# Fitting a nanobody to a Mesorhizobium RNA-binding protein

How do you grip a surface where greasy side chains, charges and exposed backbone lie side by side? Covering the greasy parts pays, but each polar group stripped of water needs a new partner. That is the problem posed by a patch of helices and loops on our target, an RNA-binding protein from Mesorhizobium.

Here is the target: MPFSRYNGVFEPADLELLQRVFNQLCYERRLAQKDREQREDLATQIIREFNSGTTDEADLLQAFSRRHRRA

And our starting nanobody: QVQLVESGGGVVQPGRSLRLSCAASGFTVSSALMGWYRQAPGKQRELVARIYRRDGSTNYADSVKGRFTISRDNSKNTMYLQMNSLKPEDTAVYYCAANVKLEGEPYSAHWGQGTQVTVSS

The predicted pose of the binder on its target:
Amino acid sequence: MPFSRYNGVFEPADLELLQRVFNQLCYERRLAQKDREQREDLATQIIREFNSGTTDEADLLQAFSRRHRRA
Amino acid sequence: QVQLVESGGGVVQPGRSLRLSCAASGFTVSSALMGWYRQAPGKQRELVARIYRRDGSTNYADSVKGRFTISRDNSKNTMYLQMNSLKPEDTAVYYCAANVKLEGEPYSAHWGQGTQVTVSS
């Protein structure tokens, strides 16, 4: 998972939460493992939002699901 | 070049206070998730306090809540840890850390070299 490389800066519970959010958004956006650039961009955006203080799983999902769903 | 330099450690008696500083260069402290960690001999490094970039909200380990305060001063590009009511179990090397995004690079973790805090009679 893309978050495990940030060892020591994130707590284990943070990493688990970030991994769940990332996995759910990849599922919703149909991003497969071969979509490396798109997955890395998504991971970067999730980390940025978390680092800004959005640390609740539902809030993170909502912030990115609405953005993605808009045409 | 990202650099973090801790200062303010020392030897103090129980019940006294210390303020640690973490001077940052190569990024703006308000642009990163930052925190203080500590490692006592024979133990794993543990999170002490964290400060988030946008809203400046904070999180503390249970063992330091009410005694320690994390803060930052953007004009000095420095993060602080005010440590009050120090106990012998607070004895450790204290590290500052940041999760930083530089243009054209992925997020990366950066650590200072650490500063020793010793609380003893």

Numbering runs sequentially along each chain, without an antibody scheme. All structures and binding outcomes here are computer predictions, not measurements.

At the outset, the nanobody's CDR2 loop lies against target Asn51 and Ser52, CDR3 reaches the helix bearing target Ile47, and framework Tyr37 and Trp111 cover target Val9. A script makes each candidate by mutating the best nanobody so far, which we call the incumbent.

## 1. Leu33Trp and Asp55Thr

We begin with Leu33 in CDR1, which rests against target Phe10 and Asn51, and Asp55 in CDR2, which grazes target Ser52 and Gly53. Against the incumbent, Leu33Trp with Asp55Thr is predicted to make a far poorer binder. No reliable pose emerges. Tryptophan may be too bulky here, though we cannot separate the two mutations.

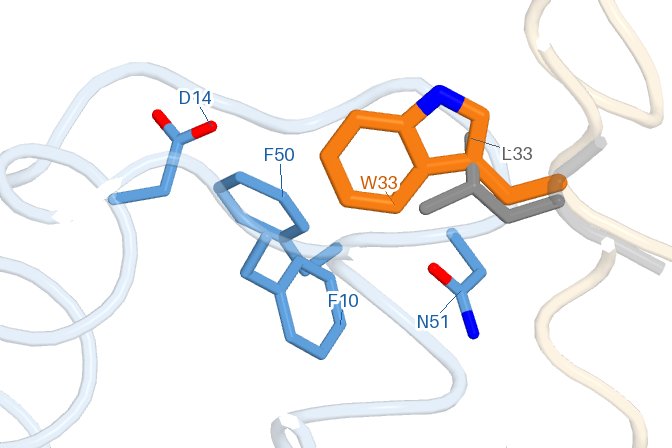
Leu33Trp, with the old side chain gray, the new one orange, and target Phe10, Asp14, Phe50 and Asn51 blue. The close-ups each come from a single predicted structure, whose polar contacts are dashed; the text goes by what most predictions agree on, which may be fewer bonds.

## 2. Leu33Ser and Asn99Arg

Leu33Ser shrinks that same leucine, while Asn99Arg replaces a CDR3 residue that touches target Val9 and Phe10 and hydrogen-bonds to target Asn51. The computed verdict is a badly impaired binder, with no trustworthy placement. Serine probably covers too little, and arginine may crowd the interface.

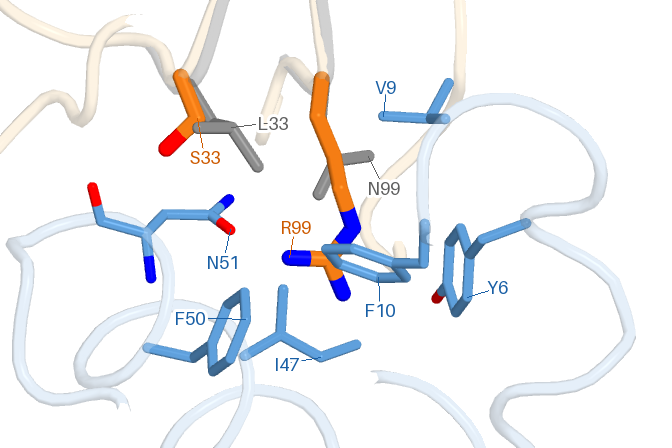
Asn99Arg and Leu33Ser beside target Val9, Phe10 and Asn51.

## 3. Arg54Ser, Tyr107Gln and Ser108Gln

In CDR2, Arg54 forms a salt bridge with target Glu49 and touches target Ser52. In CDR3, Tyr107 lies across target Tyr6, Thr44, Ile47 and Arg48, while Ser108 brushes target Tyr6. For predicted binding, these three mutations are highly detrimental. The pose is uncertain, but losing the broad ring at 107 is a plausible cause.

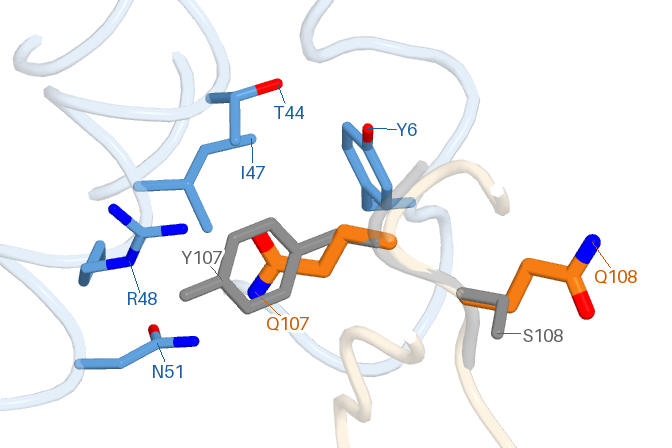
Tyr107Gln and Ser108Gln near target Tyr6, Thr44 and Ile47.

## 4. Arg54Ser, Lys101Leu and Tyr107Glu

Arg54 and Tyr107 change again, joined by CDR3's Lys101, which leans on target Thr44. The combination is expected to weaken binding greatly, and it yields no dependable structure. Glutamate at 107 may put a charge where a ring covered nonpolar surface.

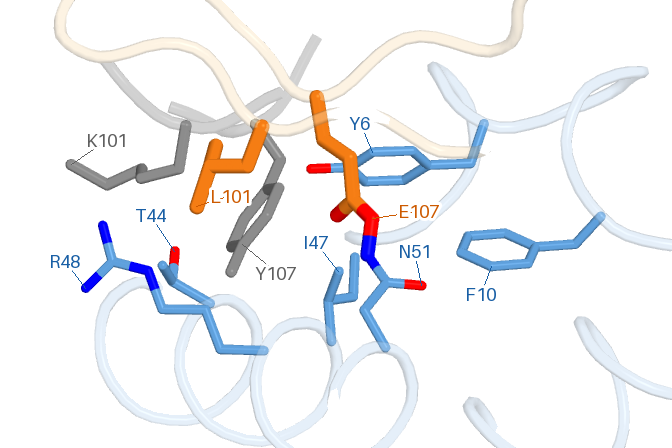
Tyr107Glu and Lys101Leu with target Thr44, Ile47 and Arg48.

## 5. Arg50Gly, Tyr52Asp and Tyr107Pro

Along with Tyr107, two CDR2 residues change. Arg50 pairs with target Asp14 and hydrogen-bonds to the backbone of target Val9; Tyr52 covers target Asn51, Gly53 and Thr55. The prediction is a much poorer binder, so the starting design remains the incumbent. No pose is convincing, perhaps because a salt bridge and two rings go at once.

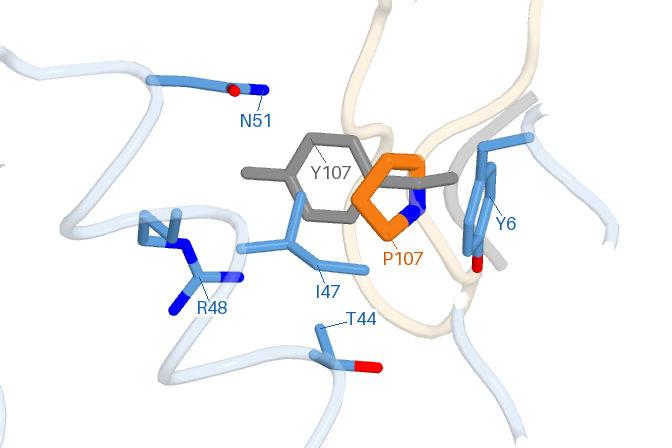
Tyr107Pro opposite target Tyr6, Thr44, Ile47 and Arg48.

## 6. Tyr52Phe and Ala97Leu

Tyr52Phe takes the hydroxyl off the ring covering target Asn51, Gly53 and Thr55. Ala97Leu enlarges a CDR3 residue with no steady target contact. The modelled verdict is an improved binder, and both mutations carry forward.

Phe52 keeps the old contacts and adds target Phe50, Leu97 reaches target Val9, and Asp55 gains a backbone-to-backbone hydrogen bond with target Ser52. In exchange, Tyr37 stops packing against target Val9, Arg50 loses its bond to that valine, and Trp111 leaves target Gly8. Better nonpolar packing probably outweighs those losses, although neither mutation can claim the credit alone.

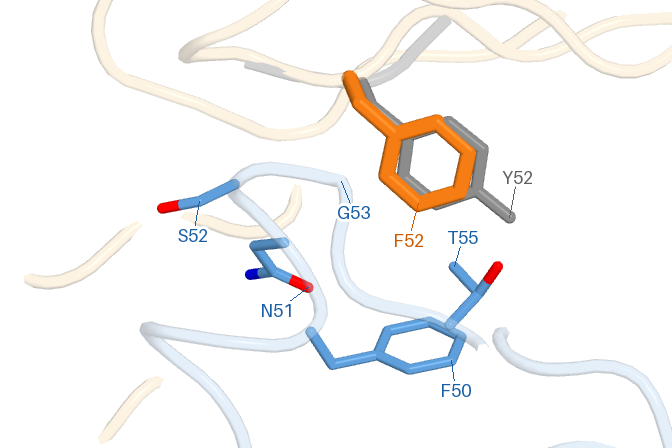
Tyr52Phe beside target Phe50, Asn51, Gly53 and Thr55.

## 7. Phe52Arg, Arg54Ser and Asn99Phe

Now we replace that phenylalanine, along with Arg54, partner to target Glu49 and Ser52, and Asn99, which bonds to target Asn51. For binding, the set is predicted to be severely detrimental. The complex is unresolved; arginine may be a poor substitute for the flat, nonpolar ring at 52.

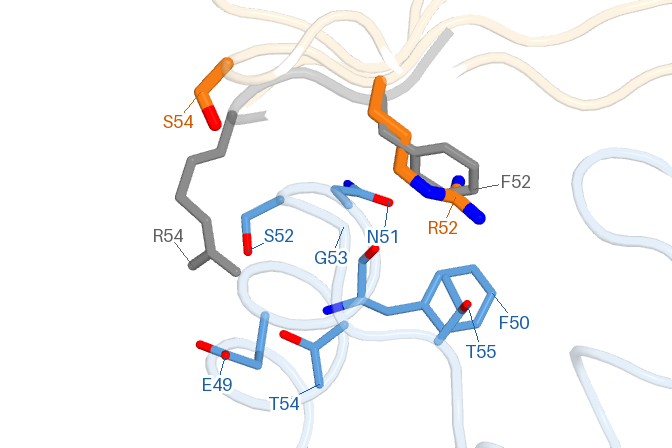
Phe52Arg and Arg54Ser with target Glu49, Phe50 and Ser52.

## 8. Arg53Gly, Leu97Ile and Asn99Asp

Arg53 in CDR2 lies along target Asn51 and Ser52, bonding backbone to backbone with the former. Leu97 touches target Val9, and Asn99 bonds to target Asn51. These mutations are expected to weaken binding sharply. With no firm pose, we can only suspect that glycine loosens the loop or that aspartate buries a charge.

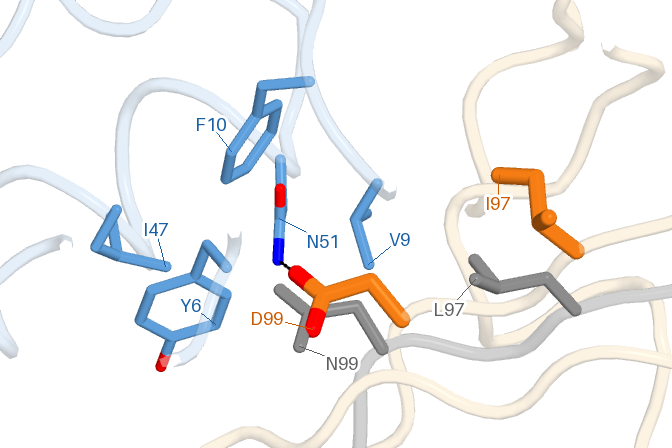
Asn99Asp and Leu97Ile near target Val9, Phe10 and Asn51.

## 9. Arg50Phe and Arg54Gln

These two arginines form salt bridges with target Asp14 and Glu49, respectively. Replacing both is predicted to leave a far poorer binder than the incumbent. It cannot be placed reliably, possibly because neither acid has its positive partner.

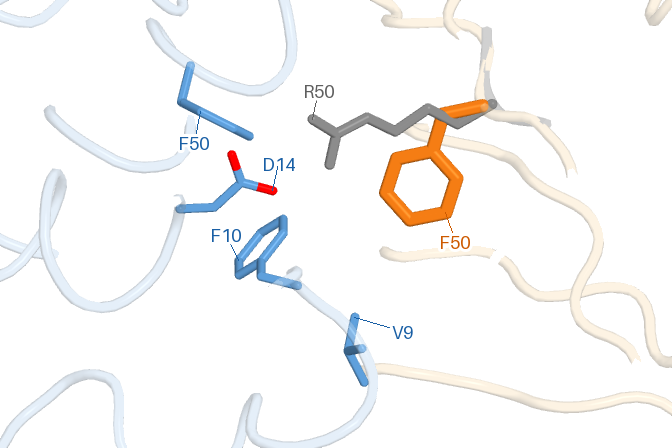
Arg50Phe beside target Val9, Phe10 and Asp14.

## 10. Phe52Asn, Asp55Leu and Tyr107Trp

Phe52 covers the patch around target Gly53, and Asp55 bonds to target Ser52. Tyr107 spans its helical patch and, in this incumbent, also makes a backbone hydrogen bond to target Tyr6. The computed verdict is a greatly impaired binder, without a settled pose. Losing the ring at 52 could explain it, so we cannot judge the tryptophan separately.

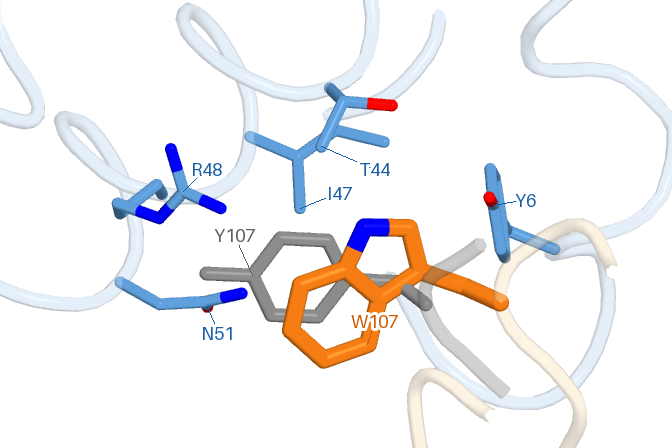
Tyr107Trp with target Tyr6, Thr44, Ile47 and Arg48.

## 11. Phe52Met and Tyr107Phe

Phe52Met puts a flexible chain in place of the ring beside target Phe50, and Tyr107Phe removes the hydroxyl from the ring over target Ile47. For predicted binding, the pair is strongly detrimental. No credible contacts tell us why, but hydrophobicity alone seems insufficient at one or both positions.

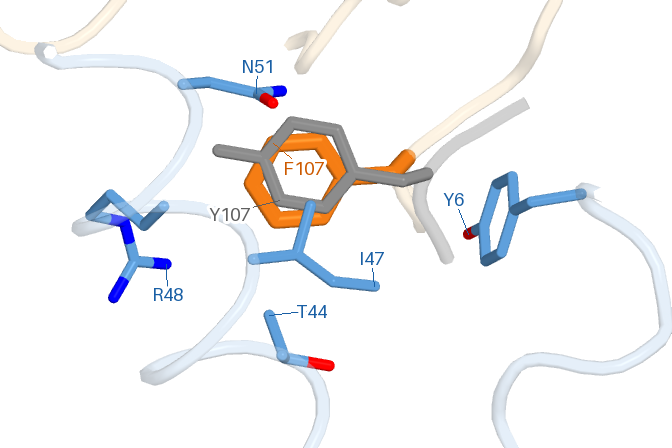
Tyr107Phe near target Tyr6, Thr44, Ile47 and Arg48.

## 12. Phe52Arg, Asp55Gly and Thr58Ile

All three sit in CDR2: Phe52 against target Phe50 and its neighbours, Asp55 bonded to target Ser52, and Thr58 without a lasting contact. The mutations are expected to weaken binding heavily. The geometry is uncertain, and the missing ring at 52 is again a suspect.

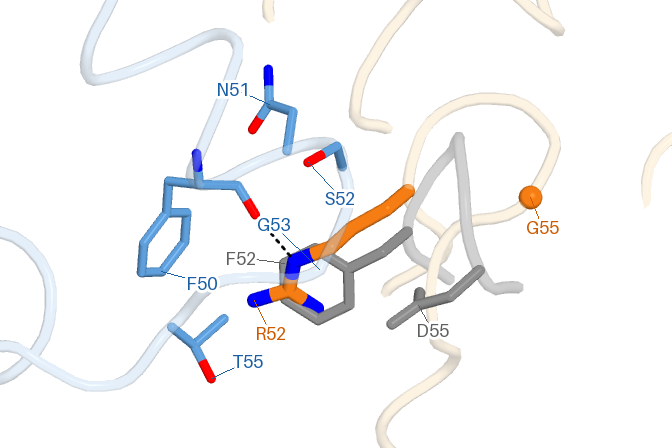
Phe52Arg and Asp55Gly beside target Phe50, Ser52 and Gly53.

## 13. Arg54Lys, Asn99Val and Tyr107Trp

Arg54Lys shortens the partner of target Glu49, Asn99Val removes the amide bonded to target Asn51, and Tyr107Trp enlarges the ring over the target helix. Against the incumbent, the prediction is a better binder, and all three carry forward.

Trp107 keeps the tyrosine's contacts and adds a hydrogen bond to the backbone of target Thr44. Lys54 still touches target Ser52 but gives up the salt bridge and a backbone bond, while Val99 only skims target Val9, Phe10 and Asn51. The new bond may help, or valine may be cheaper to shield from water than asparagine.

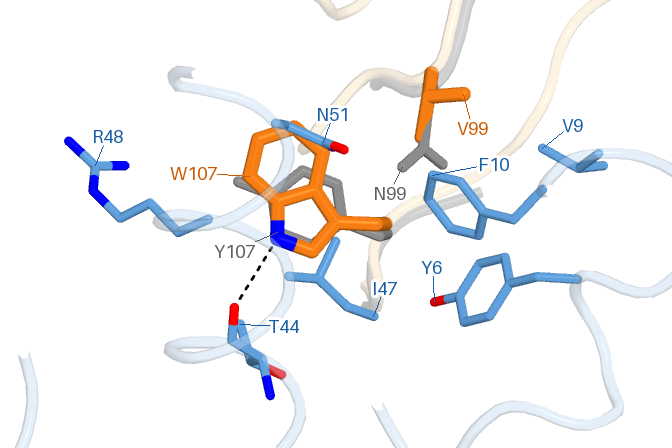
Tyr107Trp and Asn99Val with target Val9, Thr44 and Asn51.

## 14. Lys54Arg, Val99Thr and Trp107Tyr

Lys54, beside target Ser52, and Trp107, bonded to target Thr44, both revert, while the lightly touching Val99 becomes threonine. The modelled verdict is a severely impaired binder.

Arg54 regains its bridge to target Glu49, but position 107 loses the bond to target Thr44, and Arg53 loses one to target Ser52. Thr99 makes the same glancing contacts as valine, so its hydroxyl may lack a partner. Restoring the salt bridge is evidently not enough.

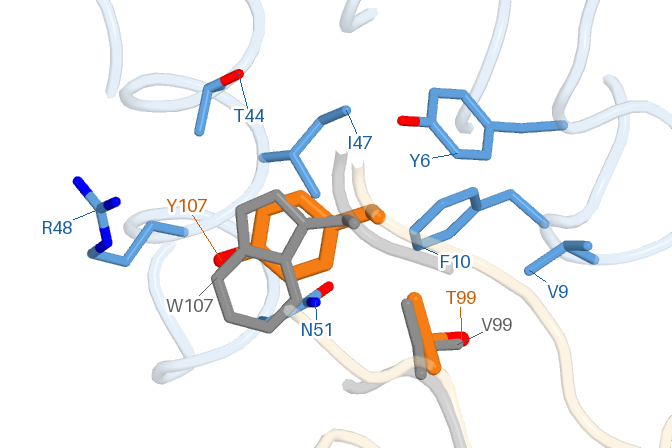
Trp107Tyr and Val99Thr near target Phe10, Thr44 and Asn51.

## 15. Lys54Arg and Ala109Gln

Lys54 touches target Ser52, and Ala109 in CDR3 sits against target Val9. For binding, this pair of mutations is predicted to be very detrimental. No clear pose explains it, although this candidate shares arginine at 54 with the previous one.

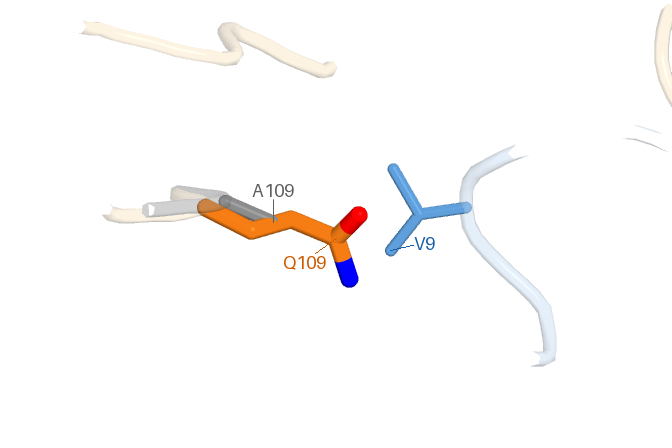
Ala109Gln beside target Val9.

## 16. Asp55Gly, Trp107Tyr and Ala109Gln

Asp55 bonds through its backbone to target Ser52, Trp107 bonds to target Tyr6 and Thr44, and Ala109 meets target Val9. Together, the mutations are expected to improve binding, and this candidate becomes the incumbent.

Gln109 hydrogen-bonds to the backbone of target Arg5 and lies against target Tyr6 and Val9, while Tyr37 packs against that valine again. Tyr107 retains target Thr44, Ile47 and Arg48 but loses both hydrogen bonds. Gly55 has no steady contact, Arg53 loses its bond to target Ser52, and Lys101 leaves target Thr44.

Why does glutamine fare differently here? Perhaps the smaller ring at 107 makes room for it near target Tyr6, though positions 54 and 55 also differ from the previous candidate.

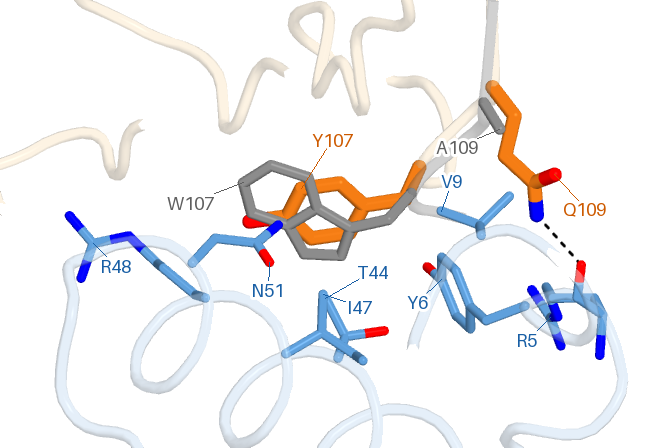
Trp107Tyr and Ala109Gln with target Arg5, Tyr6, Val9 and Ile47.

## 17. Arg50Asn and Tyr107Ser

Arg50 still pairs with target Asp14, and Tyr107 covers target Thr44, Ile47 and Arg48. Shortening both is predicted to leave a much poorer binder than the incumbent. No secure pose results; small neutral side chains probably replace neither the charge nor the ring.

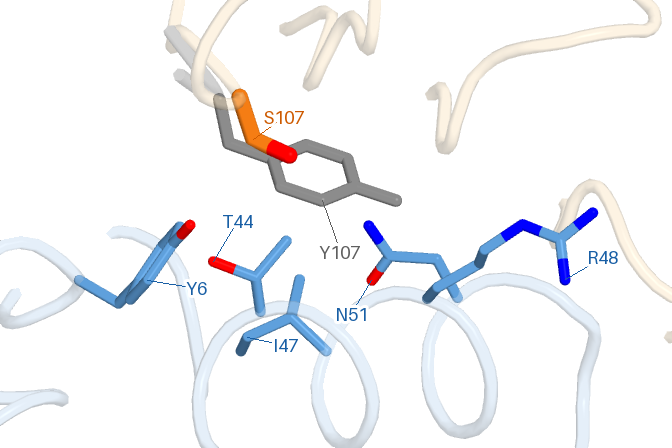
Tyr107Ser opposite target Thr44, Ile47 and Arg48.

## 18. Leu33His and Arg50Tyr

Here rings replace Leu33, against target Phe10 and Asn51, and Arg50, paired with target Asp14. The computed verdict is a greatly impaired binder, and the incumbent stays. The pose is unreliable, but a lost salt bridge and added polarity beside target Phe10 are plausible causes.

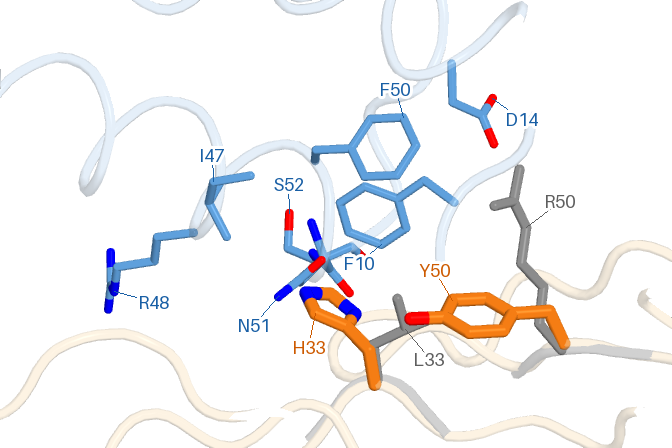
Leu33His and Arg50Tyr near target Phe10, Asp14 and Asn51.

## What this target wants

The best design is candidate 16, predicted to bind far better than the start. It carries Tyr52Phe, Arg54Lys, Asp55Gly, Ala97Leu, Asn99Val and Ala109Gln.

Here is its sequence: QVQLVESGGGVVQPGRSLRLSCAASGFTVSSALMGWYRQAPGKQRELVARIFRKGGSTNYADSVKGRFTISRDNSKNTMYLQMNSLKPEDTAVYYCLAVVKLEGEPYSQHWGQGTQVTVSS

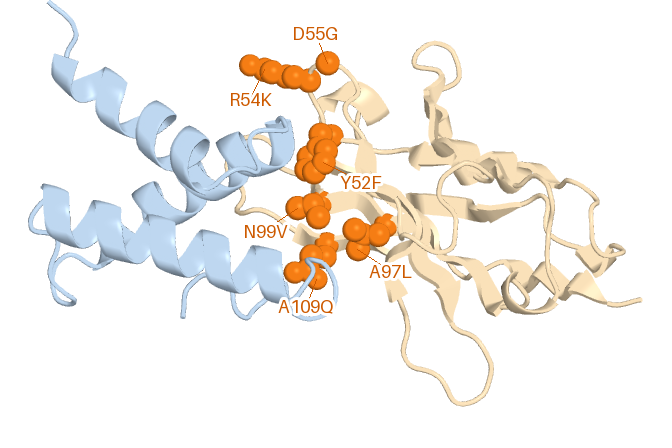
The final complex, with the target pale blue, the binder pale orange and side chains that differ from the start as orange spheres.

So what do the predictions favor? They favor aromatic rings at two binder positions: phenylalanine at 52 over target Phe50, Asn51, Gly53 and Thr55, and tyrosine or tryptophan at 107 over target Thr44, Ile47 and Arg48. They favor leucines at 33 and 97 against target Phe10 and Val9, and arginine at 50 facing target Asp14. Around these, binder Tyr37, Arg53, Lys54 and Gln109 hydrogen-bond to the target's backbone. Position 99 accommodates a small nonpolar valine, and the salt bridge to target Glu49 appears dispensable.

They disfavor candidates that give up either ring, replace binder Leu33 or Arg50, or put bulk or charge at 99. Every mutation came with others, however, so these preferences are inferences. Tyr107Trp, Asp55Gly and Ala109Gln each appear in both predicted gains and predicted losses, so judge each side chain together with its neighbours.